# A minibinder against the lipoprotein VirB7

Target sequence: MRKIFLFFMATILLAACSSTQKTTTAKKAPTPEGQWEYSITDTPEGNFSGIMTVSKNGENYTASLNANGNDLPFESFNWNEDEKKATGELYYSGTSVQFQAAMNEDQMEGGLAAMGMVFPFKAMRKK

Starting binder, 88 residues: SRVVFKAEGATITISKWNLGGRYLAPLRLDFDPNSERGRRIAEKALKIIKRLNPWYLKVRDGFISALIEFKSEKARERFVREIEKLVQ

This is the structural model for those sequences.
Amino acid sequence: MRKIFLFFMATILLAACSSTQKTTTAKKAPTPEGQWEYSITDTPEGNFSGIMTVSKNGENYTASLNANGNDLPFESFNWNEDEKKATGELYYSGTSVQFQAAMNEDQMEGGLAAMGMVFPFKAMRKK
Amino acid sequence: SRVVFKAEGATITISKWNLGGRYLAPLRLDFDPNSERGRRIAEKALKIIKRLNPWYLKVRDGFISALIEFKSEKARERFVREIEKLVQ
Repeated sequence: MRKIFLFFMATILLAACSSTQKTTTAKKAPTPEGQWEYSITDTPEGNFSGIMTVSKNGENYTASLNANGNDLPFESFNWNEDEKKATGELYYSGTSVQFQAAMNEDQMEGGLAAMGMVFPFKAMRKK
Repeated sequence: SRVVFKAEGATITISKWNLGGRYLAPLRLDFDPNSERGRRIAEKALKIIKRLNPWYLKVRDGFISALIEFKSEKARERFVREIEKLVQ
């Protein structure tokens, strides 16, 4: 993965011959798409951590949380570009969990709400 | 950090989260539905919370749960003081 990332950066240099990848200046609208190392703390069942994967399919997003090899898909994942906020819903052990988080560059922070409790959610974009 | 305000029939817990320049407060209010004072505190708190357009709001018999964003730390502290007055 790091070599692929470095190769992509080198490809940008080669694309001085006019590549749309050079809208490298297009840093202006990062999206939540990608992989994130997340943590959820202060729950009655302890702390959880793992990888959140966010994918863009056309204009829609899908996402999942993975912990200890178990994949928990979001039932919905929505992105508000103007507010830089993601919202979603997932089910854990038959209980509805509401997700809300704000993205700031390579960080995402917010809360998971279940049964009237709100737990901290934090994530860093995986390199 | 978090604060807890207790009164007859109600307990209010407010946490303070800072997220990349955003000032958030998760709030949990537990109240006894059979307590007139508990219900009154919950009703007054709910009116305040709704005007703040929270990221999340859940209202049930016996509790209110919310996640609220503020424009500044000062605005959040004013909210915390306003909630504290409900239980005094």

The target is the putative type IV secretion lipoprotein VirB7 from a Cyclobacteriaceae bacterium. The site is mostly β-strand, spanning Q98 to K122, with E83 to K85 alongside. Initially, binder W17 lies against target G111 and V118 to P120, while binder W55 and Y56 cover a patch including Q100 and A113. Binder R22 hydrogen-bonds to the backbone of target E83, and binder R28 and S65 to that of G116.

All structures and effects on binding here come from computation, not experiment. Each variant modifies the binder and is compared with the baseline, the best design so far.

## 1. R28K

If R28K were made, binding would probably be compromised. Binder R28 hydrogen-bonds to the target G116 backbone, whereas lysine only grazes G116 and M117. The charge is the same, so arginine's reach and bonding geometry are likely what count.

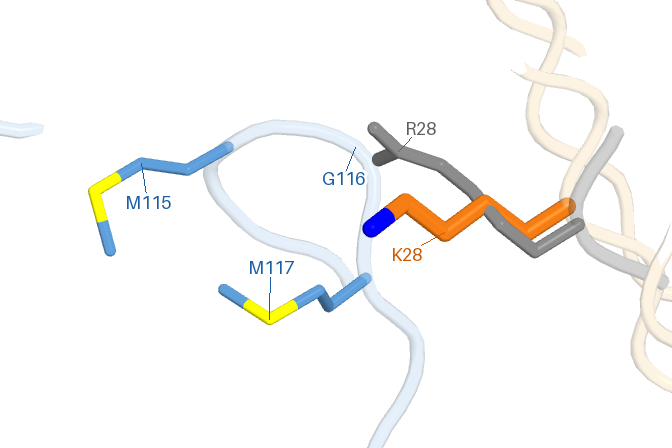
R28K near target M115, G116 and M117, with the old side chain gray, the new one orange and target residues blue. Dashes in these pictures mark polar contacts in a single prediction; the description keeps to bonds found in a majority of the models.

## 2. K6E

Checked in silico, K6E looks like a wash. Neither residue makes lasting contact with the target from the binder's first strand, which presumably explains why reversing the charge matters so little. The baseline stays.

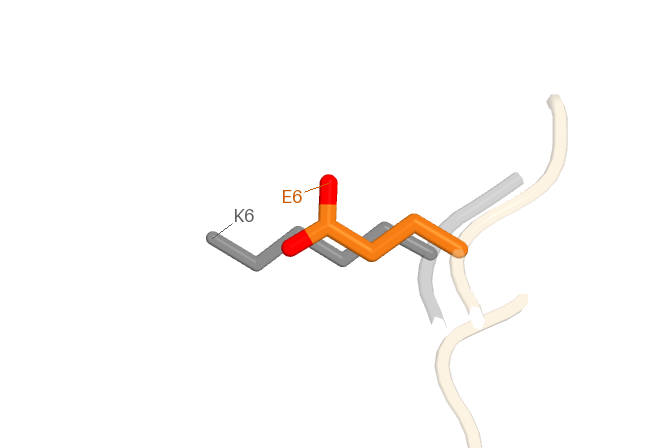
K6E, with no target residue near enough to draw.

## 3. N18I and S65P

According to the prediction, N18I with S65P makes the binder far worse at holding the target. No reliable pose emerges. Binder N18 originally just brushes target E109, while S65 hydrogen-bonds to the G116 backbone. Proline lacks both a hydroxyl and an amide hydrogen and could disrupt the strand, but the changes are not separated.

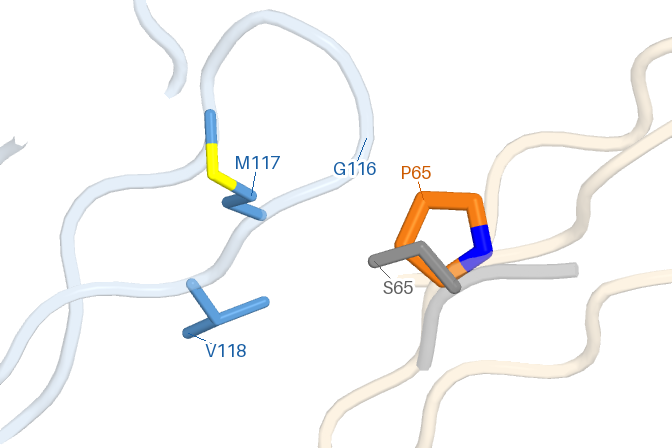
S65P beside target G116, M117 and V118.

## 4. W17P and K58G

What W17P and K58G do together is boost predicted binding, making this the new baseline. Proline gives up the tryptophan's broad contact and only skims target E109, while binder position 58 remains marginal near G116.

The pose shifts. Binder R2 gains a salt bridge to target D42, and L19 settles against A102 and N104. Binder R28 and S65 lose their bonds to G116, and Y56 leaves Q98. The new seating may outweigh these losses, though neither change can be credited alone.

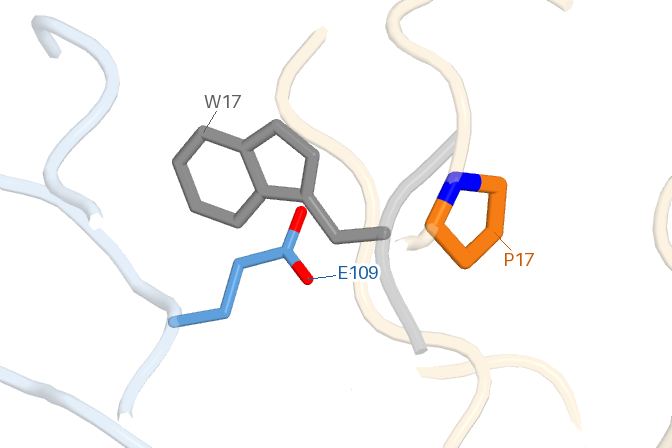
W17P near target E109, with the old binder laid onto the new pose.

## 5. K16M and Y56V

Introduced together, K16M and Y56V lower the predicted affinity. Binder Y56 covers target A113, G116 and V118 and hydrogen-bonds to the G116 backbone; valine reaches only V118. Position 16 loses just a glancing contact with E109, so the missing tyrosine is the likelier cause. New backbone bonds from binder N18 and L19 do not appear to compensate.

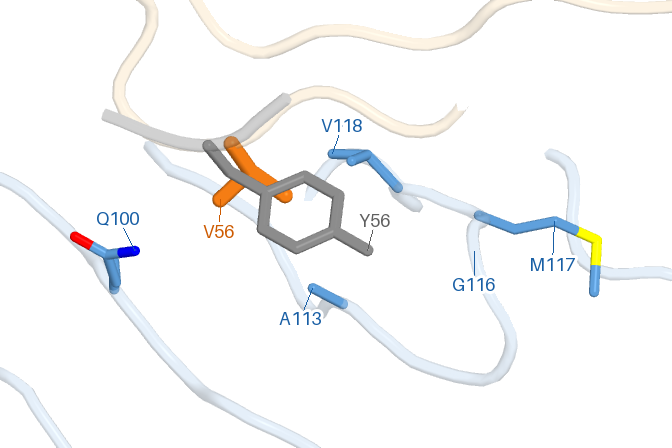
Y56V among target Q100, A113 and G116 to V118.

## 6. R60H

If R60H were made, binding would probably suffer badly. Binder R60 only brushes target M115 and G116, and histidine actually sits more closely against G116. The contacts do not explain so large a loss.

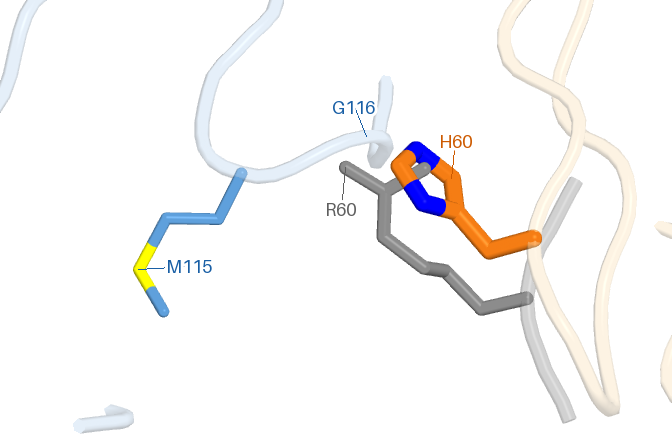
R60H beside target M115 and G116.

## 7. P17D and R22E

Checked in silico, P17D with R22E looks like a major downgrade. The model finds no dependable pose. In the baseline, binder P17 skims target E109, and R22 bonds to the E83 backbone while resting on A102. Both changes put acids near target glutamates, so repulsion is plausible, and glutamate cannot donate arginine's hydrogen bond.

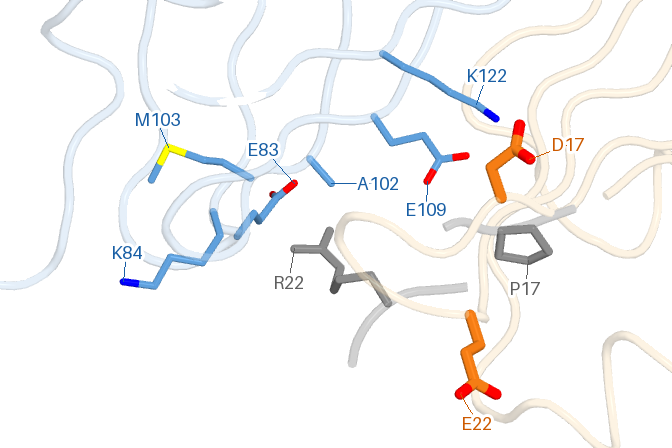
R22E and P17D laid onto the earlier pose, with target E83, K84, A102, M103, E109 and K122.

## 8. R22K

According to the prediction, R22K leaves the binder much worse at holding the target. Lysine retains the bond to target E83 and the contact with A102, so the contacts offer no clear cause. Positive charge alone seems insufficient here.

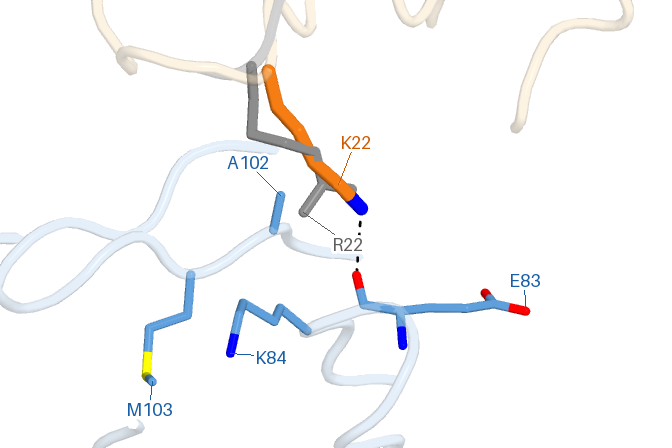
R22K with target E83, K84, A102 and M103.

## 9. N18E and L19F

The net effect of N18E and L19F is to reduce predicted binding. Binder E18 keeps its backbone bond to target E109 and adds a salt bridge to K122. Phenylalanine, however, loses the leucine's contact with A102 and its backbone bond to E109. The ring may fit this surface poorly, although it is not tested alone.

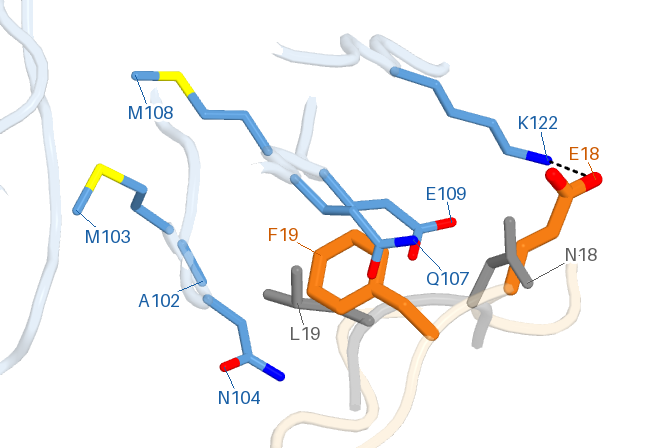
L19F and N18E with target A102 to N104, Q107 to E109 and K122.

## 10. S15E

Introduced into the binder, S15E improves the predicted affinity and joins the baseline. Serine has no persistent contact, and glutamate lands near target D42, another acid. That would ordinarily be unfavorable, so this model's contacts leave the gain unexplained.

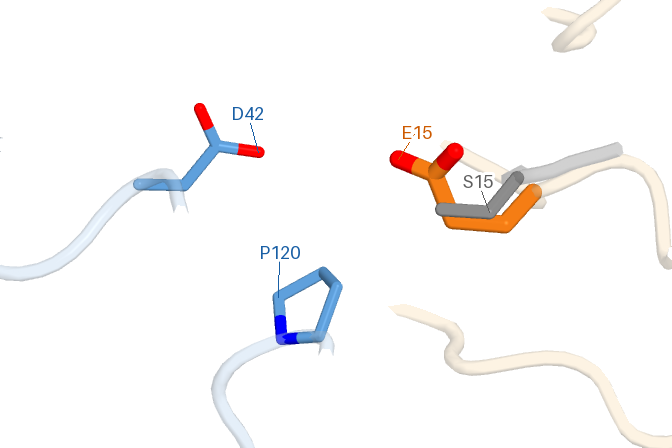
S15E near target D42 and P120.

## 11. R2K and R76L

If R2K and R76L were made, binding would probably improve, and both are carried forward. Binder K2 preserves the salt bridge to target D42, while position 76, on a helix, stays clear of the interface. Binder E15 now forms a salt bridge with target K122. That may contribute, but it cannot be traced to either change.

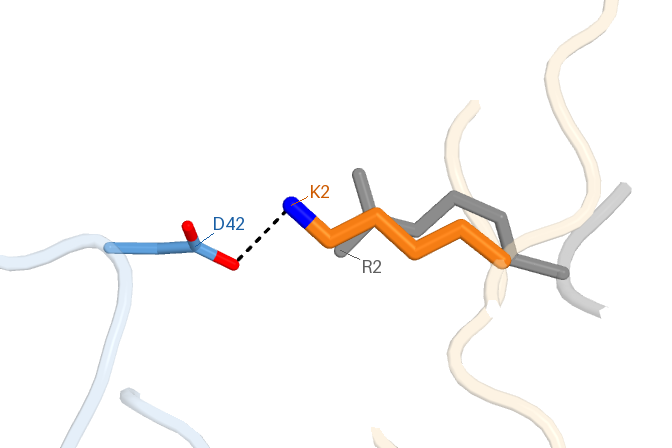
R2K beside target D42.

## 12. K2N and E15I

Checked in silico, K2N with E15I comes out about even, so the baseline stands. The salt bridges to target D42 and K122 disappear, but so does the acid near D42, and isoleucine rests against P120. Relieved repulsion and new hydrophobic contact may offset the lost ion pairs.

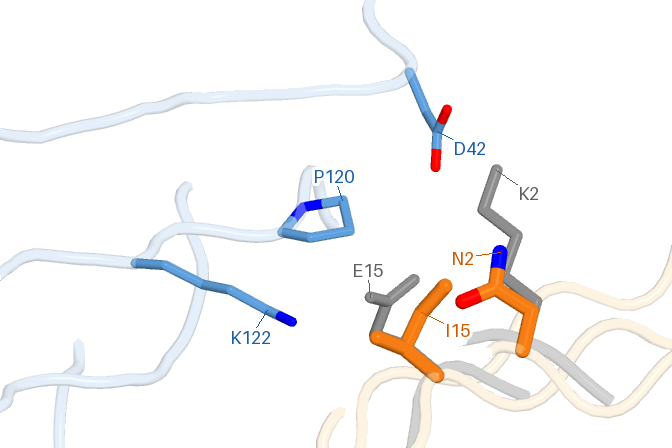
E15I and K2N with target D42, P120 and K122.

## 13. R22K

According to the prediction, R22K on this baseline makes the binder far worse at holding the target. Arginine now bonds to the backbones of both target E83 and K84; lysine keeps E83 and touches A102. Binder W55 also loses its backbone bond to Q100. The broad guanidinium group may position the loop in a way lysine's amine cannot.

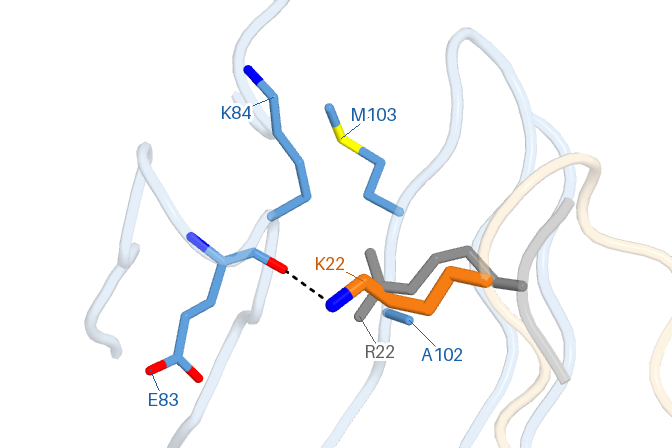
R22K with target E83, K84, A102 and M103.

## 14. R22Q and P26H

What R22Q and P26H do is sharply reduce predicted binding. Binder H26 keeps proline's contact with target P120 and adds a bond to the G110 backbone. The shorter, neutral glutamine only grazes E83 and A102, and binder N18 and L19 lose backbone bonds to Q107 and N104. Given the lysine results, losing arginine is the likelier cause.

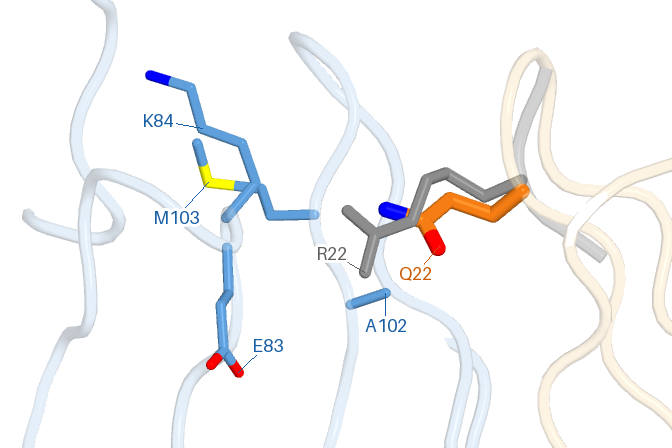
R22Q near target E83, K84, A102 and M103.

## 15. G20N and R22Y

Introduced together, G20N and R22Y give a much poorer predicted affinity. Binder position 20 keeps its backbone bond to target N104. Tyrosine lies against K84, A102 and N104 without making arginine's hydrogen bonds, and binder L19 loses its N104 bond and M108 contact. Bulk seems a poor substitute, though G20N may share responsibility.

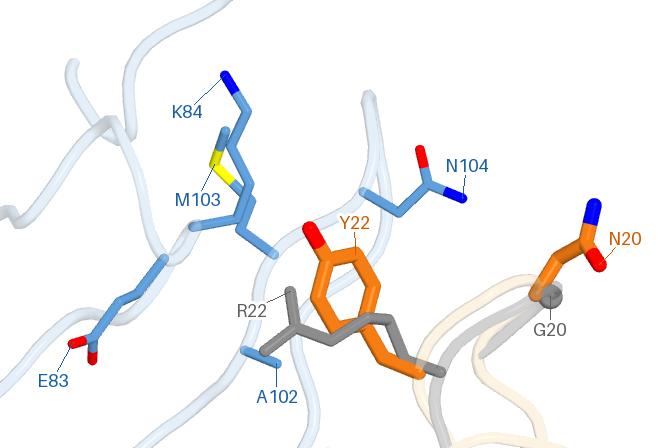
R22Y and G20N with target E83, K84 and A102 to N104.

## 16. R22D and A66V

If R22D and A66V were made, binding would probably be severely compromised. Binder position 66 skims target V118 either way. Aspartate is short, cannot donate to the E83 and K84 backbones, and barely reaches the target. Binder N18 and L19 again lose backbone bonds, suggesting that R22 steadies the whole loop.

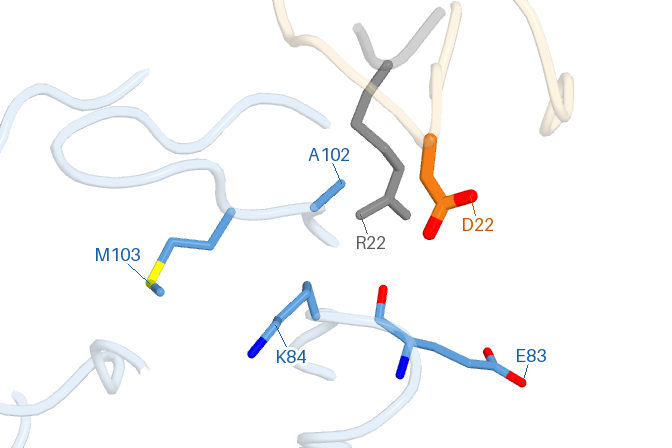
R22D near target E83, K84, A102 and M103.

## What this target wants

The best design is variant 11, carrying R2K, S15E, W17P, K58G and R76L. Its interface is modelled with confidence, and its predicted binding is far better than at the start.

Final sequence: SKVVFKAEGATITIEKPNLGGRYLAPLRLDFDPNSERGRRIAEKALKIIKRLNPWYLGVRDGFISALIEFKSEKALERFVREIEKLVQ

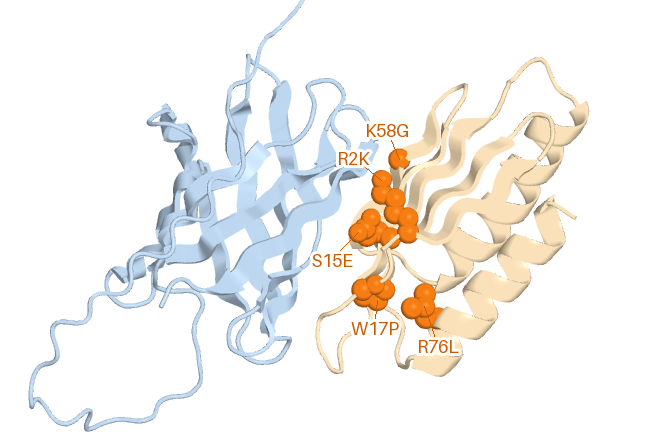
The final complex, with the target pale blue, the binder pale orange and side chains that differ from the start as orange spheres.

Above all, the predictions favor arginine at binder position 22, bonding to the target's E83 and K84 backbones. Every variant replacing it fares far worse, even lysine alone. They also favor a binder loop whose backbone at 18 to 20 bonds to target N104, Q107 and E109, apparently with leucine rather than phenylalanine at 19.

Aromatic side chains carry the adjoining patch: binder W55, never varied, against target K85 and Q100 to A102, and Y56 against A113, G116 and V118. Binder F63, S65 and L67 add contacts around G116 to V118. Arginine is preferred over histidine at binder position 60 and, in the starting pose, over lysine at 28.

The salt bridges from binder K2 and E15 look exchangeable, at least with isoleucine at 15. The predictions argue against replacing R22, shrinking Y56 or putting proline in the strand at 65, though the last two rest on paired changes.